Engineer: A phenylalanine in a loop between two strands is the lone aromatic residue at this site on the target, a surface antigen domain-containing protein. The binder is a nanobody, numbered sequentially along its chain rather than by an antibody scheme.

Target: MGGVSIEKAVPDSSTITGSVKQPQPVETDTGKLSDQSAIKNVVSALNFTQWGKKPVPWANPDTGSQGTITTIAENNRNNQLCREFETSREAFDGVSIYRGETCMERGGQWTVTSFAPI

Starting nanobody: EVQLVESGGGLVQAGGSLRLFCAASGFTVSSYYMAWLRQAPGKRREWVAYIHSRGYTFYADSVRDRFTISRDNAKNTVSLQMNSLKPEDTAIYFCAASRKNTLNFNRPDENFTHWGQGTQVTVSS

In silico complex, binder last:
Amino acid sequence: MGGVSIEKAVPDSSTITGSVKQPQPVETDTGKLSDQSAIKNVVSALNFTQWGKKPVPWANPDTGSQGTITTIAENNRNNQLCREFETSREAFDGVSIYRGETCMERGGQWTVTSFAPI
Amino acid sequence: EVQLVESGGGLVQAGGSLRLFCAASGFTVSSYYMAWLRQAPGKRREWVAYIHSRGYTFYADSVRDRFTISRDNAKNTVSLQMNSLKPEDTAIYFCAASRKNTLNFNRPDENFTHWGQGTQVTVSS
């Protein structure tokens, strides 16, 4: 994917130093990257044993996007705790269903390892 | 050969209801991303409702809570229930299909590869 929007004063991906080491076409749309981070924060903060498997809403006030996470599964991959999820994403310029994954790094931070429409 | 045929359009008074149907042939509606779009005189075609192949539904803000898109796999049809109709809902309504997995609001005609002929909905005050 190669869409980039700069109609608002948002940072483009070329100003993000040291954090851009993607092997594939990671979303170059700044709004999609911001939404990924918002979704990751919701997914990573869940108490997985007490969550009850109910849909989990999210919203990103920076972009105006919103959606509902409908499935989340936890697993270990390569000695990392990972959560795979499906979510709707309603953005001002389009809608779809996305499948994604976030994994806990050493040091306890979560990163999005995949995020693509299905 | 893919074909989409709309029906159910007509004249209705404001506040009334209509149900549109889209019969598909040449493919299975549950394998495609199905949508209703509309075009009022002198305006660009706009997205109204969308049903993802996984069954999730999405609506334009102008019709949210008034319109419902649904799919009947046994009859291979998609329908649009339109309630609380307003004069601004007057338009030709089109059924459309795509294998694309996203709906781009800025280029609505480019999302879809198959289209019906359209059915007129007229809402009088």

Analyst: The structures and outcomes here are all predictions, with no experiment behind them. Each step swaps nanobody residues in the parent sequence, meaning the best design so far.

Engineer: Which direction does affinity move with F105->Y, in CDR3?

Analyst: Upward, by prediction, and the swap is kept. The starting design cannot be placed reliably on the target. Y105 now lies against the target's D93, G94 and V95, with a hydrogen bond between its backbone and that of D93. With no earlier contacts to compare, the added hydroxyl's role is unclear.

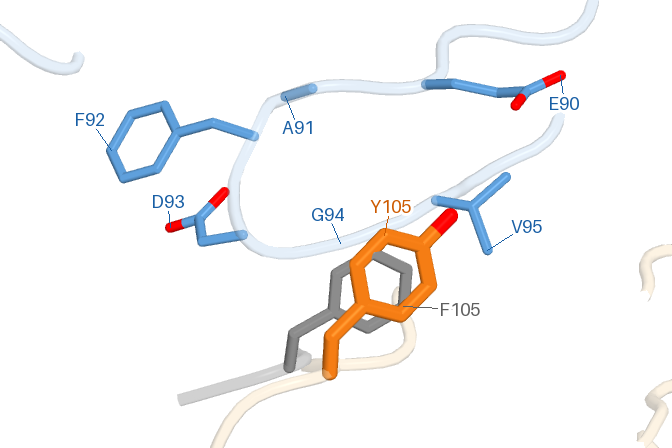
F105->Y beside target residues E90 to V95, with the old side chain gray, the new one orange and the target blue. Throughout, dashed lines are the polar contacts of just the one model drawn; the text counts only contacts that most of the models share.

Engineer: What does N101->S, also in CDR3, do to binding?

Analyst: Nothing notable; predicted binding holds steady, and N101 stays. Its backbone hydrogen-bonds to the target's S96, and it rests against P117 and I118. Serine only grazes that patch in a shifted pose, so the contacts thin out without an evident cost.

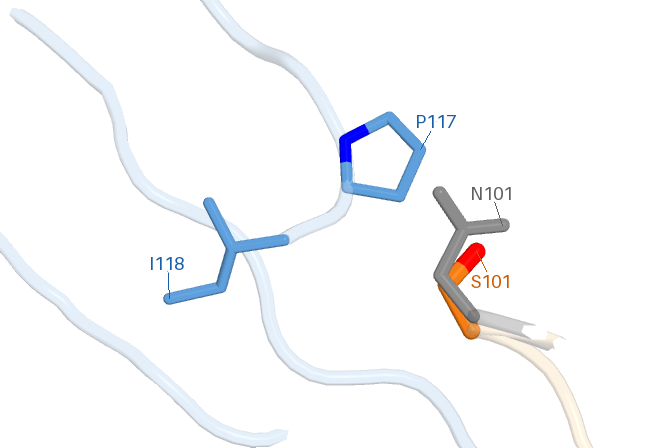
N101->S near target P117 and I118, with the old binder laid onto the new pose.

Engineer: N104->W in CDR3: good idea or bad idea?

Analyst: Good idea; predicted affinity rises sharply, and W104 joins the parent sequence. Asparagine only brushes the target's D93 and G94, whereas tryptophan settles against D93. Its broad ring probably covers that loop better than a small amide can.

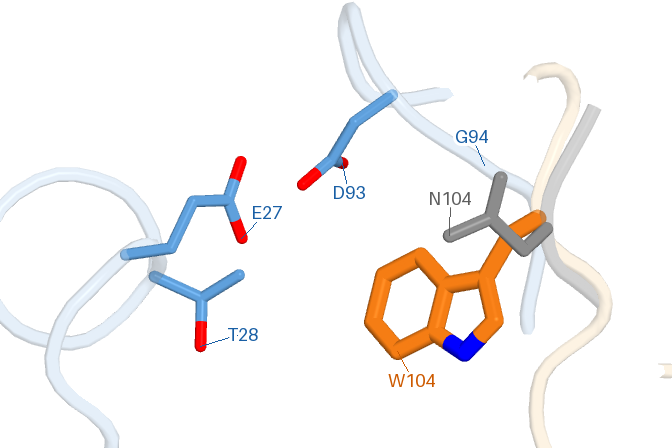
N104->W with target E27, T28, D93 and G94.

Engineer: Would Y33->N in CDR1, together with N111->S in CDR3, be preferred over the parent sequence?

Analyst: Yes, it is predicted to bind better, and both swaps carry forward. Y33 skims the target's V95, S96 and I97, while N33 has no lasting contact, nor does either residue at 111. The binder's L103 takes over from Y50 against target V95. The bond from N101's backbone to target S96 also registers as a gain, though an earlier parent had it too. The benefit may be indirect, and neither swap can claim it alone.

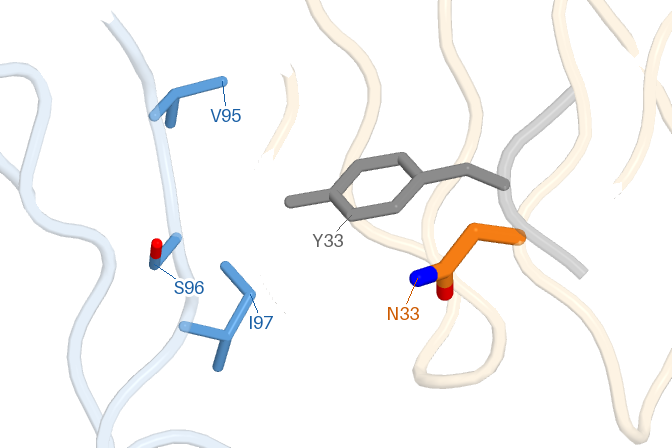
Y33->N with target V95, S96 and I97.

Engineer: Which way does affinity go with L103->S, in CDR3?

Analyst: Steeply downward in the prediction, so L103 stays. Leucine lies against the target's V95, and their backbones share a hydrogen bond. With serine, no reliable bound arrangement emerges. A small polar group is probably a poor partner for that greasy valine.

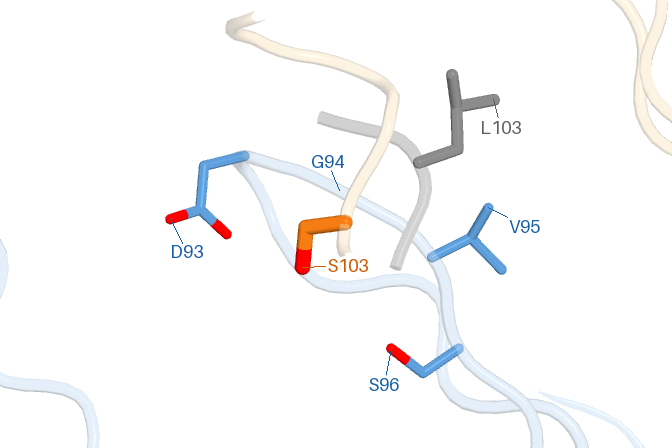
L103->S near target D93 to S96, with the variant laid onto the earlier pose.

Engineer: What does Y105->P do to binding?

Analyst: It greatly weakens predicted binding. Tyrosine covers the target's F92 through V95, but proline only grazes G94 and V95 and lacks the backbone NH, which may explain the lost bond to D93. As the binder shifts, its T102 meets target G94 and its W104 leaves D93.

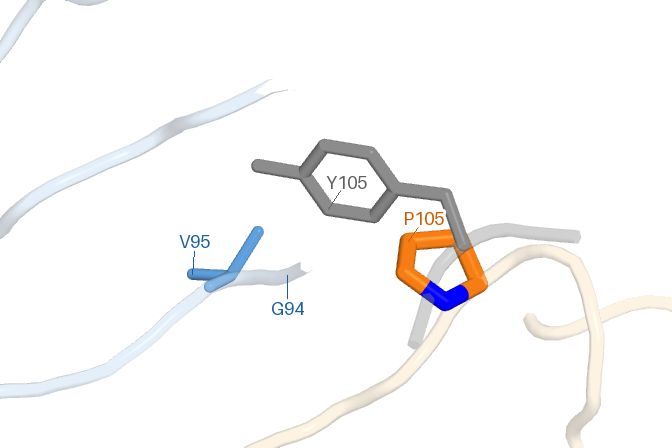
Y105->P near target G94 and V95, with the old binder laid onto the new pose.

Engineer: R54->E in CDR2, plus Y105->V: good idea or bad?

Analyst: Bad idea; modelled binding drops a long way. R54 forms a salt bridge with the target's E86, despite the nearby positive R99. Glutamate keeps the contact with target I118 but sets a negative charge beside E86. V105 holds the backbone bond yet packs only against target D93. The pose moves, and the binder's Y56 loses its packing against E86. Repulsion, reduced coverage or both could be responsible.

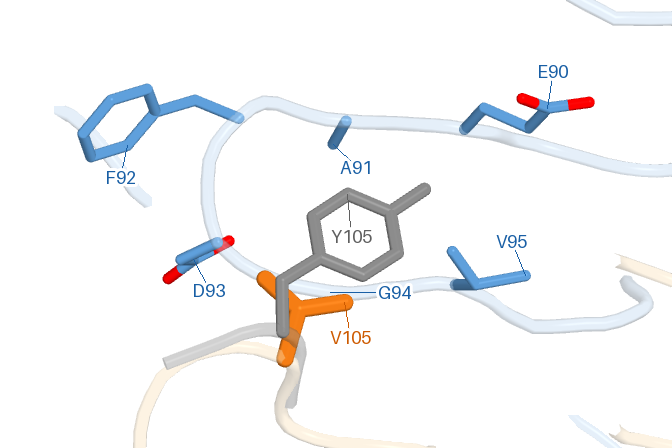
Y105->V with target E90 to V95.

Engineer: Would L103->F with W104->Y be preferred?

Analyst: No, the parent sequence is expected to bind better. F103 retains the backbone bond and packing with target V95, and Y104 still meets target D93. But the pose shifts, with the binder's Y50 gaining contact with V95 and Y105 losing it. The new shapes may fit less well, though their effects cannot be separated.

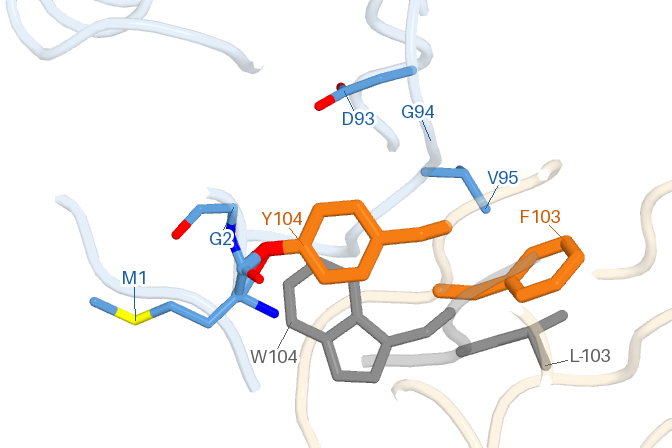
L103->F and W104->Y with target M1, G2 and D93 to V95.

Engineer: Where does affinity move with L103->T?

Analyst: Far downward, as computed. Threonine keeps the backbone bond to target V95 but loses leucine's packing there. In the shifted pose, N101 loses its bond to target S96, while Y50 reaches target V95 and R54 presses against E86. Alongside the serine result, this suggests that backbone pairing needs support from a sizeable nonpolar side chain.

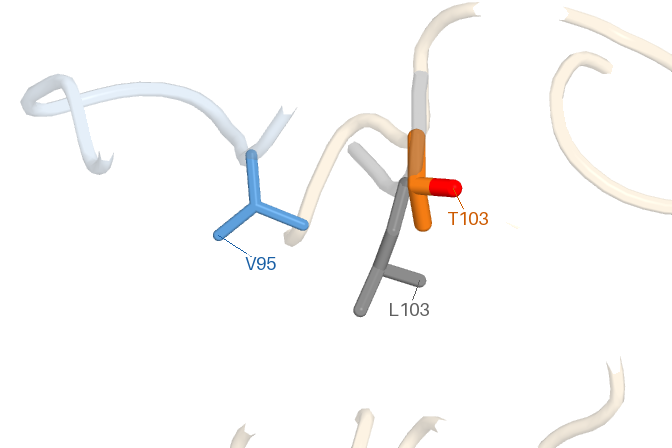
L103->T with target V95.

Engineer: What does Y105->F do to binding?

Analyst: Nothing notable is predicted, so Y105 stays. Phenylalanine covers the same target stretch, F92 through V95, with the same backbone bond to D93. The ring seems sufficient in this parent sequence, and the contacts do not explain why tyrosine helps in the starting one.

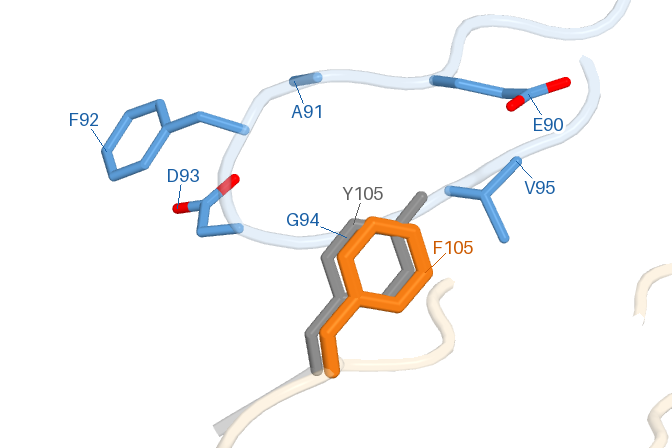
Y105->F with target E90 to V95.

Engineer: N101->S on the current parent sequence: good idea or bad?

Analyst: Neither, really; predicted binding holds steady, and N101 remains. The pose shifts, but serine reproduces both the backbone bond to target S96 and the contact with P117. A bond made by the main chain plausibly tolerates either small polar side chain.

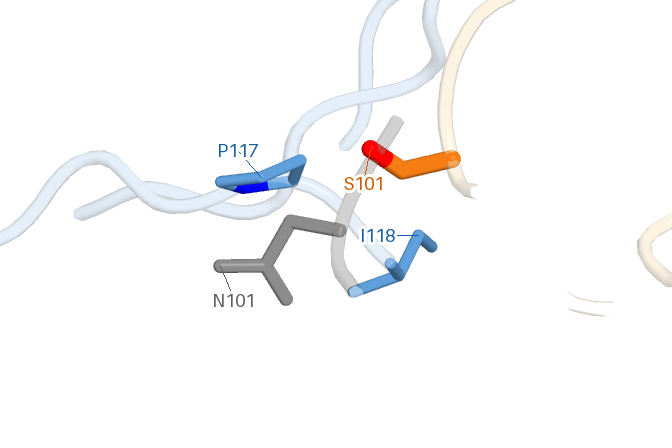
N101->S with target P117 and I118.

Engineer: Would the Y105->N variant be preferred?

Analyst: No, the parent sequence binds far better in the prediction. Asparagine keeps the backbone bond and contact with target D93 but gives up F92, G94 and V95, and the binder adopts a different pose. As with proline, the missing aromatic surface is a likely cause.

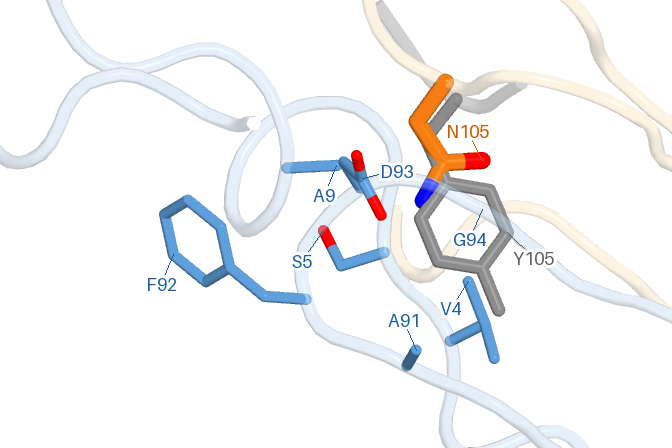
Y105->N near target V4, S5, A9 and A91 to G94, with the old binder laid onto the new pose.

Engineer: Which direction does affinity take with R54->H and F58->W, both in CDR2?

Analyst: Sharply downward, by prediction. Histidine still touches target I118, but offers E86 a hydrogen bond in place of the salt bridge. F58 spans the target's S88, E90, V95 and I97, whereas the bulkier tryptophan meets only E90. The binder shifts, bringing its W47 and Y50 onto V95, and its Y56 trades packing on target T70 and bonds to T70 and E86 for a bond to E90. Either swap could drive the loss.

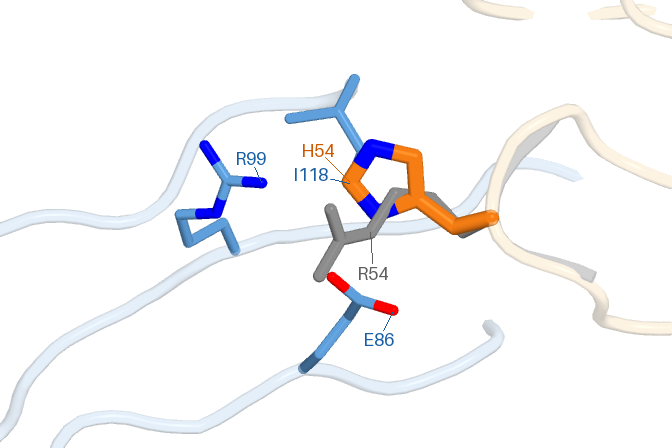
R54->H near target E86, R99 and I118, with the old binder laid onto the new pose.

Engineer: What does F58->R do to binding?

Analyst: It weakens predicted binding severely, leaving no dependable placement on the target. Phenylalanine's patch includes the nonpolar target residues V95 and I97, which probably suit a flexible, charged side chain poorly, even with the acidic E90 nearby.

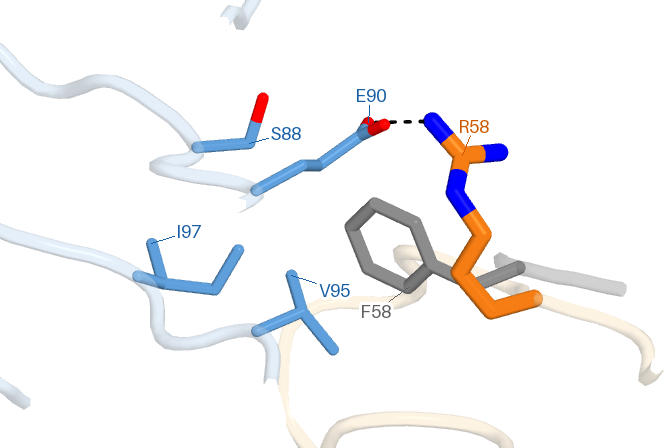
F58->R with target S88, E90, V95 and I97.

Engineer: Y50->I in CDR2: good idea or bad?

Analyst: Bad idea; expected binding drops. Both residues only brush target V95, but the binder's H52 loses its packing against target I118 and its hydrogen bond to that residue's backbone. Tyrosine may therefore help by holding CDR2 in shape.

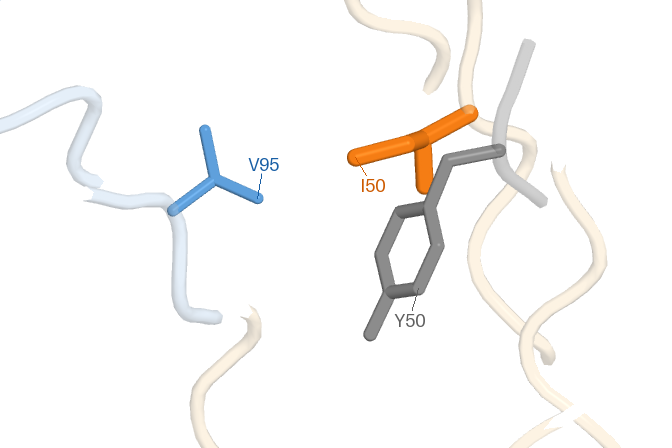
Y50->I with target V95.

Engineer: Would T102->G, in CDR3, be preferred?

Analyst: No, the parent sequence is predicted to bind far better. Threonine hydrogen-bonds to the target's S96, while glycine hardly reaches V95 or S96. The pose shifts, and N101's bond to S96 goes too. Glycine has no hydroxyl, and its flexibility may loosen the loop.

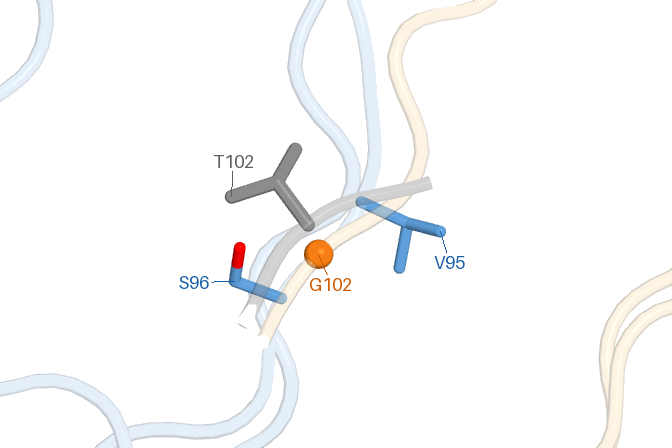
T102->G with target V95 and S96.

Engineer: Which design ranks best overall?

Analyst: The one carrying Y33->N, N104->W, F105->Y and N111->S. It is predicted to bind far better than the start, with a confidently modelled interface.

Its sequence: EVQLVESGGGLVQAGGSLRLFCAASGFTVSSYNMAWLRQAPGKRREWVAYIHSRGYTFYADSVRDRFTISRDNAKNTVSLQMNSLKPEDTAIYFCAASRKNTLWYNRPDESFTHWGQGTQVTVSS

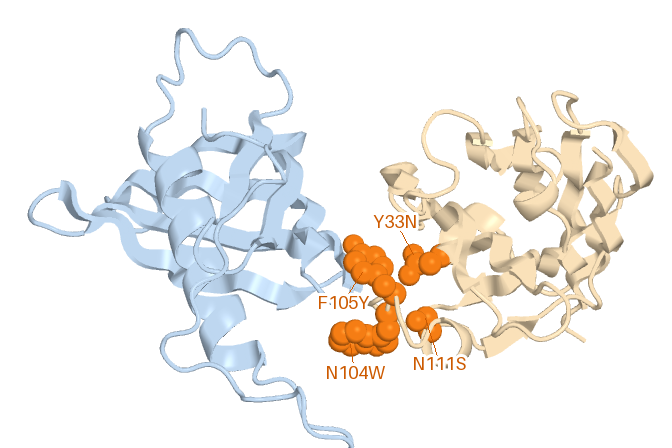
The whole final complex, with the target pale blue, the binder pale orange and side chains that differ from the start as orange spheres.

Engineer: So what does this target want from a binder?

Analyst: The predictions favor a CDR3 that follows the target from F92 to S96, pairing backbones at D93 and V95. On the binder, that means hydrogen-bonding threonine at 102, nonpolar leucine at 103, broad tryptophan at 104 and a tyrosine or phenylalanine ring at 105. Position 101 accepts asparagine or serine.

In CDR2, they favor H52 against target I97 and I118, positive R54 beside target E86, Y56 bonding to target T70 and E86, and F58 over target V95 and I97, with Y50 as likely support.

They disfavor glycine at 102, small polar residues at 103, proline or asparagine at 105, arginine at 58 and isoleucine at 50. Replacing R54, or introducing W58, F103, Y104 or V105, also looks unfavorable, but that evidence comes only from paired swaps.